The starting design is an 89-residue minibinder that lays its first strand alongside a strand of the target, a PKD domain-containing protein from Actinomycetes. All structures and outcomes described here are computed predictions, untested in the laboratory.

Target sequence: MPTSEDPSGGLNFAPTFCPPDEEDEPEEESEEPQEPEEQAAESEEAEAEDAPPPPPTITTSDFLDLPFEPAGVSFEPDLVGFGYLNRHVNIFAEVETQVISQEMLGYDVDIRALPSQFHWDYGDGTTRTTSDPGEPLPEFDSAGFEVNRTDTETITSHAYSETGRFPVTVDTVFLGEYRIDGGPWIAIPGSATLTSEPGEADIWRISSRNVSGPCEDLGSWGCNGPIELDEGDSPPKIFEDQYDDHGNWIGQQG

Starting binder sequence: MSRYIVEVTLEVPKSSISSLVAREFKRFTKKVIRLLRKQFPNPEIELVAIEIEEDEDFVDVSAFLLVIGADGLDPDEVFTPLELLSDDD

In silico complex, binder last:
């Protein structure tokens, strides 16, 4: 079980995972077997002969052993996890209630995992806990304007302050419930915390700048045609084909 | 008549998806051209080079635009990231 190695610790209750082991042992064991409660001993024998086995009880340990899937880390469709520096990247958990069905002792047992809390690690040292998994942004807001999918704050979004690739994980706390033969759901004590595979936030920077400066003030690089080169200097890489071997500009004017 | 070299740069991590990088780079280059044509009455704009520089962690993809007739262009930052990332007008 990967949950035992989850460093997001402190969110599981401490060793409260010791529910009584009530599986398949009848509670009808009588300590007064025969004399004053020989009816109890006879009742035990009668129940053993005619009674079906008691239905199973699903413990915390049973729940933790089941192969429930962790949440997935998801991003806006078509963005594939890329975003821009200092802009909100919408990141949300892909998760649903999961149900595993088994036959036990002749009973149909359904066991479900209900997501309840989300512990985010955004990969840049930032963490956050939410009760909502988040969701993709709508195409239009309530006023009918297109939503900016690269800079809209959501409950689970994050704005990165550096460019890079950041592994995002979410630890999802699941509560357990079970039911017997389609009966009512019964709470399982404790919880399971499952760590997602990482999603990659891919954070880019865009800029535009004037690289020539005010051409009127200085002989700035790239202004008004030929840039004079001192002997031994190389032209900027983008203009290498526009100089001769002596550093004279031979490129097109204007 | 003013003449400027405007650089549009997209800095990305090395493992970024190449088709997305190319799409966004083209979009921002076109955005800069549209913003210049909106701000100035009749600029001449020519893409004169594309340059790719990389170091250990990042790739910078740059377009160099020769811009003529844009008197008063800011000597440092031509358009802010907010302007580049906004929806088209």
């Amino acid at each position: 079980m990967p949950t035992s190695e989850d460093p997001s610790g402190g969110l599981n209750f401490a060793p409260t995972f010791c529910p009584p082991d009530e599986e398949d042992e009848p509670e009808e064991e009588s300590e007064e077997p025969q004399e004053p409660e020989e009816q109890a001993a006879e009742s035990e024998e009668a129940e053993a002969e005619d009674a079906p086995p008691p239905p199973p009880t699903i413990t915390t340990s049973d729940f933790l052993d089941l192969p429930f899937e962790p949440a997935g880390v998801s991003f806006e469709p078509d963005l594939v996890g890329f975003g821009y520096l200092n802009r909100h990247v919408n990141i949300f958990a892909e998760v649903e209630t999961q149900v595993i069905s088994q036959e036990m002792l002749g009973y149909d047992v359904d066991i479900r995992a209900l997501p309840s809390q989300f512990h985010w690690d955004y990969g840049d040292g930032t963490t956050r806990t939410t009760s909502d998994p988040g969701e993709p942004l709508p195409e239009f807001d309530s006023a009918g304007f297109e939503v900016n999918r690269t800079d809209t704050e959501t409950i689970t979004s994050h704005a990165y302050s550096e460019t890079g690739r950041f592994p995002v994980t979410v630890d999802t706390v699941f509560l357990g419930e079970y039911r017997i033969d389609g009966g009512p759901w019964i709470a399982i004590p404790g919880s399971a915390t499952l760590t997602s595979e990482p999603g990659e936030a891919d954070i880019w920077r865009i800029s535009s700048r004037n690289v020539s400066g005010p051409c009127e003030d200085l002989g700035s690089w790239g202004c008004n045609g030929p840039i004079e080169l001192d002997e031994g200097d190389s032209p900027p890489k983008i203009f290498e084909d526009q100089y001769d071997d002596h550093g004279n500009w031979i490129g097109q004017q204007g | 008549m003013s003449r400027y070299i405007v650089e549009v740069t997209l800095e990305v991590p090395k493992s970024s998806i190449s088709s997305l990088v190319a799409r966004e780079f083209k979009r921002f280059t076109k955005k800069v051209i549209r913003l210049l044509r909106k701000q100035f009455p009749n600029p001449e704009i020519e893409l004169v080079a594309i340059e790719i520089e990389e170091d250990e962690d990042f790739v910078d993809v740059s377009a160099f635009l020769l811009v003529i007739g844009a008197d008063g262009l800011d000597p440092d930052e031509v358009f802010t990231p907010l302007e580049l990332l906004s929806d088209d007008d």

Backbone hydrogen bonds join that first strand to target residues R205 through V211, while a binder loop pairs with the target's S208 and N210. Two binder helices cover a largely hydrophobic target patch made of F82, Y84, W204 and I206. Each variant mutates the binder and is compared with the working design, the best one so far.

The first variant changes F to Y at position 28, where the first helix rests against the target's Y84 and I206. It ranks lower, and its placement on the target is uncertain. The added hydroxyl may be hard to accommodate in this patch.

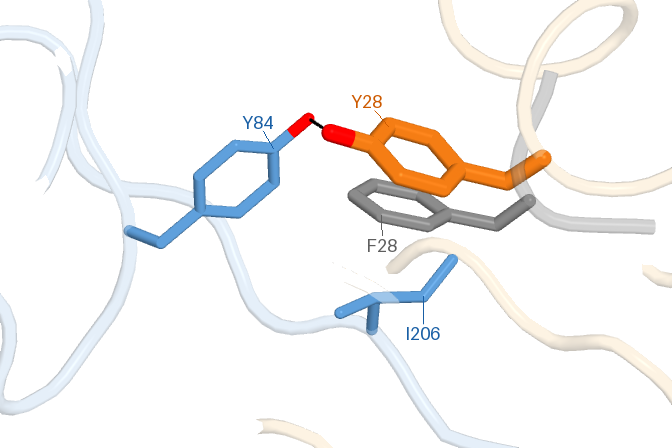
F to Y at position 28, with the old side chain in gray, the new one in orange, and target residues Y84 and I206 in blue. In every panel, a dashed line is a polar contact in that particular model; the description keeps to bonds found in a majority of the models.

V to W at position 78 alters a loop residue that shares a backbone hydrogen bond with the target's S208 and nestles against S208, R209 and N210. The result is a large predicted loss. No reliable bound arrangement emerges, perhaps because the indole is too bulky to let the loop lie against the strand.

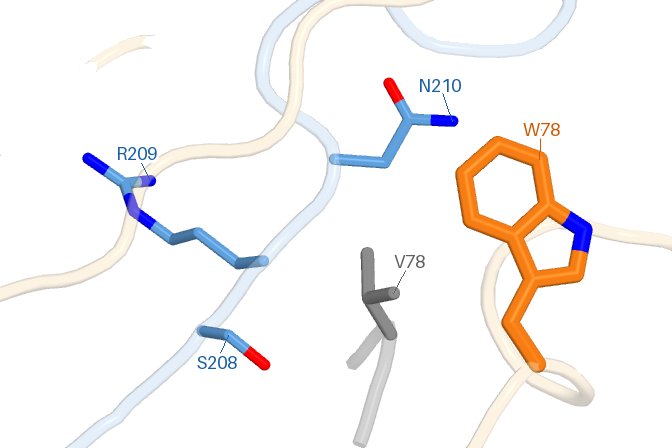
V to W at position 78, overlaid on the earlier pose beside target residues S208, R209 and N210.

In the first helix, L to F at position 20 replaces a leucine touching the target's F82. The mutation is predicted to be deleterious. The new contacts cannot be read with confidence, but a rigid ring may fit less easily than leucine.

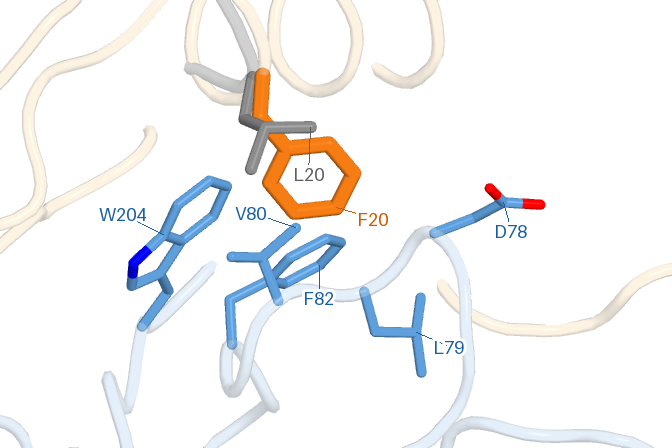
L to F at position 20, overlaid on the earlier pose with target residues D78, L79, V80, F82 and W204.

I to N at position 17 changes a loop residue that leans on the target's V80. This ranks higher and becomes the working design. The asparagine only grazes the target's D202, while binder residues V48 and I50 pick up contacts with the target's P226 and P236, respectively. A polar residue may suit this loop, though its own contacts do not explain the gain.

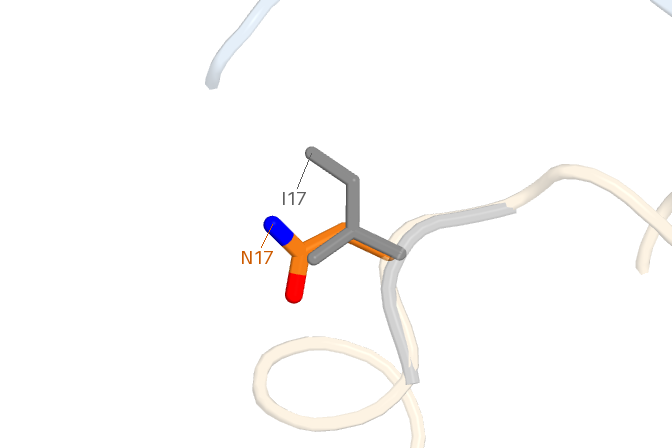
I to N at position 17, with the old binder overlaid on the new pose and no target residue near enough to draw.

In the second helix, L to D at position 82 replaces a leucine that scarcely reaches the target's R87. The mutation is predicted to be beneficial and is kept. Aspartate forms a salt bridge with that arginine, so complementary charge is the likely reason.

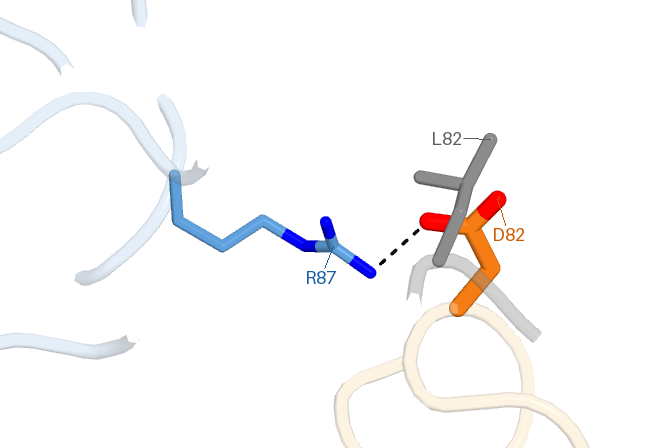
L to D at position 82, beside the target's R87.

F to V at position 28 removes the ring lying against the target's Y84 and I206. The predicted effect is neutral, and the working design keeps F. Valine touches only I206. Together with the tyrosine result, this suggests that the site tolerates a smaller hydrophobic group better than an added hydroxyl.

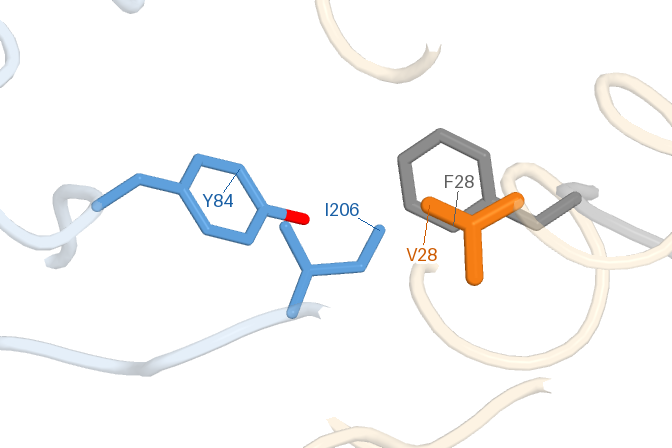
F to V at position 28, with target residues Y84 and I206.

The next variant combines E to Y at position 7 with L to Y at position 20. The glutamate has a backbone hydrogen bond and a salt bridge to the target's R209 and touches V211, while the leucine now contacts the target's V80 and F82. The pair ranks far lower, with no dependable placement. Crowding at position 20 would echo the phenylalanine result, but either mutation could be responsible.

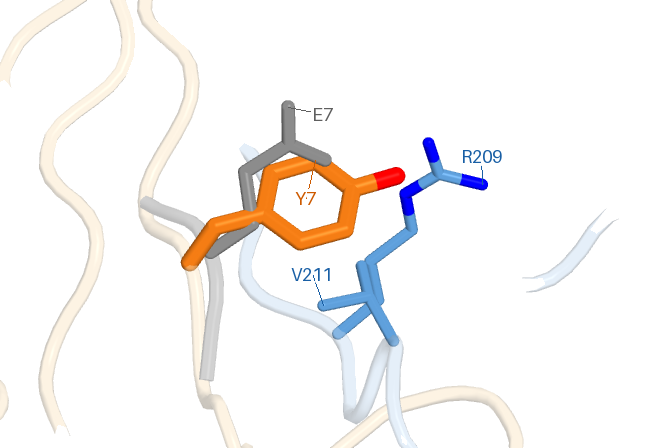
E to Y at position 7, overlaid on the earlier pose with target residues R209 and V211.

E to M at position 46 comes with L to R at position 85. The glutamate has no consistent target contact, whereas the leucine sits against the target's Y84, R87 and I206. A large predicted loss follows, and the binder's position becomes uncertain. Putting a positive charge on a hydrophobic patch beside R87 is a plausible cause, although the two effects are not separated.

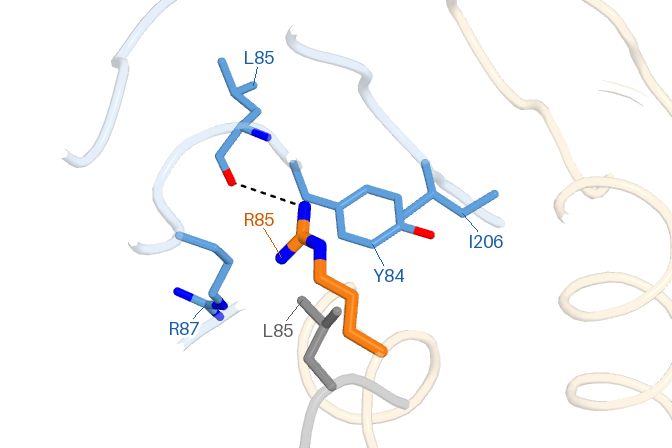
L to R at binder position 85, with the target's own L85 and its Y84, R87 and I206.

D to P at position 82 replaces the aspartate paired with the target's R87. This variant ranks far lower. Proline hardly meets the arginine, the binder shifts, and its V78 stops packing against the target's S208. Losing the salt bridge probably matters, and proline, which lacks a backbone NH, may also distort the helix.

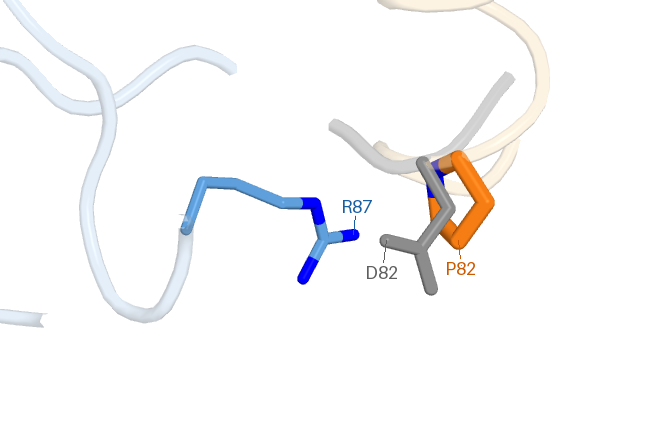
D to P at position 82, beside the target's R87.

On the first strand, Y to N at position 4 accompanies E to T at position 11. The tyrosine rests on the target's N210. The glutamate hydrogen bonds to the target's T163 and holds R205 through both a backbone bond and a salt bridge. The variant gives a large predicted gain, and both mutations join the working design. Asparagine hydrogen bonds to the target's N210 and S212, while threonine keeps the backbone bond and lies against R205. The T163 bond disappears, as do the salt bridges from binder positions 7 and 11. The new hydrogen bonds may outweigh those losses, but neither mutation can be credited alone.

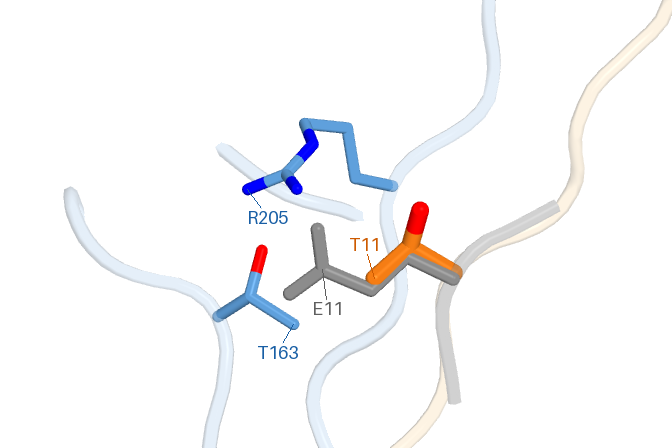
E to T at position 11, with target residues T163 and R205.

V to H at position 78 replaces the valine tucked against the target's S208, R209 and N210. It is predicted to be deleterious. Histidine only brushes S208 and R209, and binder positions 78 and 79 both lose their hydrogen bonds to S208, although the first strand gains some contacts. As with tryptophan, a larger ring seems to fit poorly here.

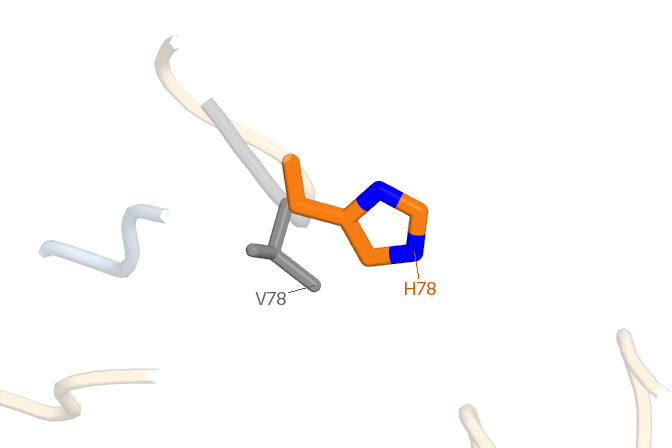
V to H at position 78, with the old binder overlaid on the new pose and no target residue within drawing range.

Another variant pairs N to F at position 4 with I to L at position 5. The asparagine bonds to the target's N210 and S212, and the isoleucine pairs with the backbone of the target's V211 while touching V211 and W221. The combination ranks lower. Leucine preserves those contacts, but phenylalanine merely rests on N210, and the binder's D74 also loses its bond to that residue. The missing hydrogen bonds probably outweigh gains elsewhere, including a restored salt bridge from binder E7 to target R209.

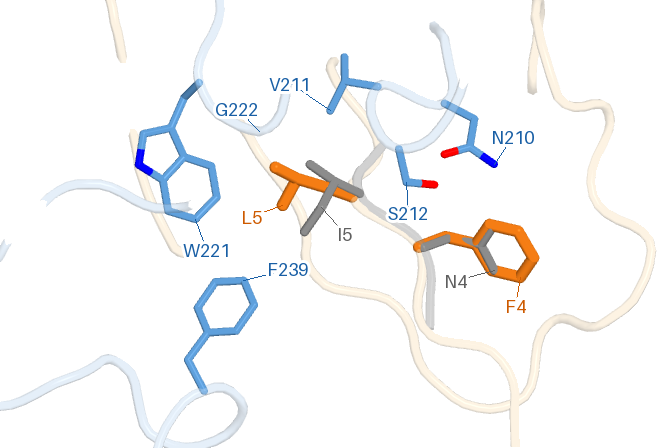
N to F at position 4 and I to L at position 5, with the old binder overlaid on the new pose near target residues N210, V211, S212 and W221.

I to L at position 5 is also combined with D to I at position 76. The old residues pair with the backbones of the target's V211 and N210, respectively. The variant is predicted to be neutral and is not carried forward. Both backbone bonds survive, leucine trades contact with the target's W221 for a bond to S212, and binder E7 regains its salt bridge. Preserved backbone pairing may explain the tolerance.

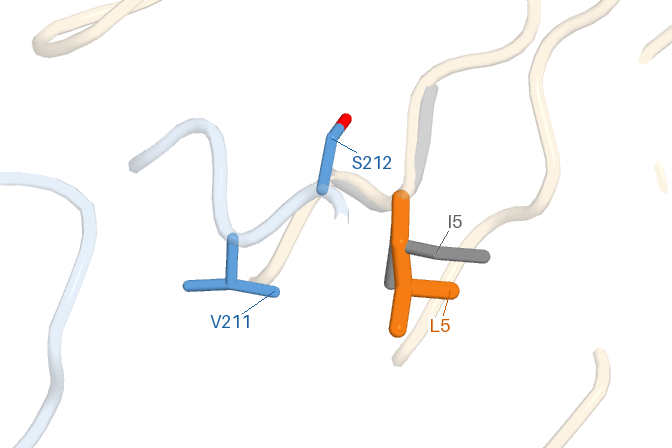
I to L at position 5, with the old binder overlaid on the new pose beside target residues V211 and S212.

N to T at position 4 changes only the asparagine that bonds to the target's N210 and S212. The outcome is a predicted loss. Threonine touches N210 but makes neither bond. Binder residues D74 and D76 also lose their bonds to N210, and binder F64 leaves the target's V211, although the E7 salt bridge returns. The reach and geometry of the asparagine amide seem to matter more than polarity alone.

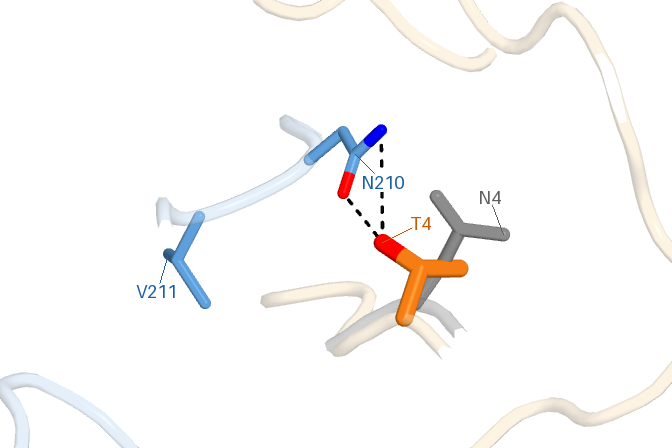
N to T at position 4, with the old binder overlaid on the new pose beside target residues N210 and V211.

The best design overall carries Y to N at position 4, E to T at position 11, I to N at position 17 and L to D at position 82. It ranks far higher than the start, and its interface is predicted with confidence.

Final binder sequence: MSRNIVEVTLTVPKSSNSSLVAREFKRFTKKVIRLLRKQFPNPEIELVAIEIEEDEDFVDVSAFLLVIGADGLDPDEVFTPDELLSDDD

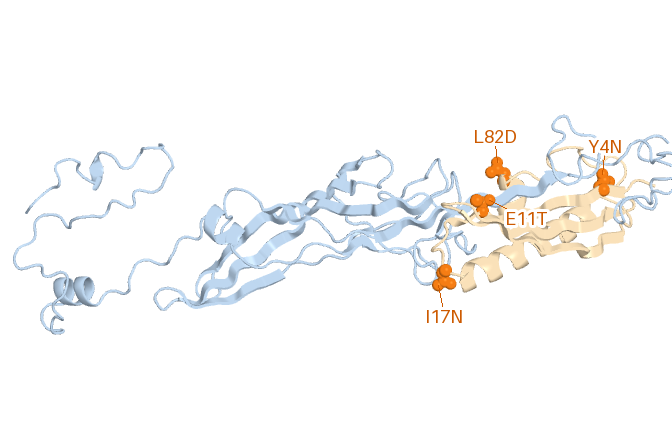
The final complex, with the target in pale blue, the binder in pale orange and the mutated side chains as orange spheres.

Against this target, the predictions favor backbone pairing through binder positions 5, 7, 9, 11, 76 and 78, supported by hydrophobic side chains at 10, 12, 20, 21, 28, 84 and 85 over the target's F82, Y84, W204 and I206. They favor asparagine at 4 to bond with the target's N210 and S212, a compact valine at 78, and aspartate at 82 facing the target's R87. Asparagine is also preferred at 17, for unclear reasons, while threonine at 11 is supported only as part of a pair. They argue against aromatic rings at 20 and 78, tyrosine at 28, proline at 82 and, less certainly, tyrosine at 7 or arginine at 85.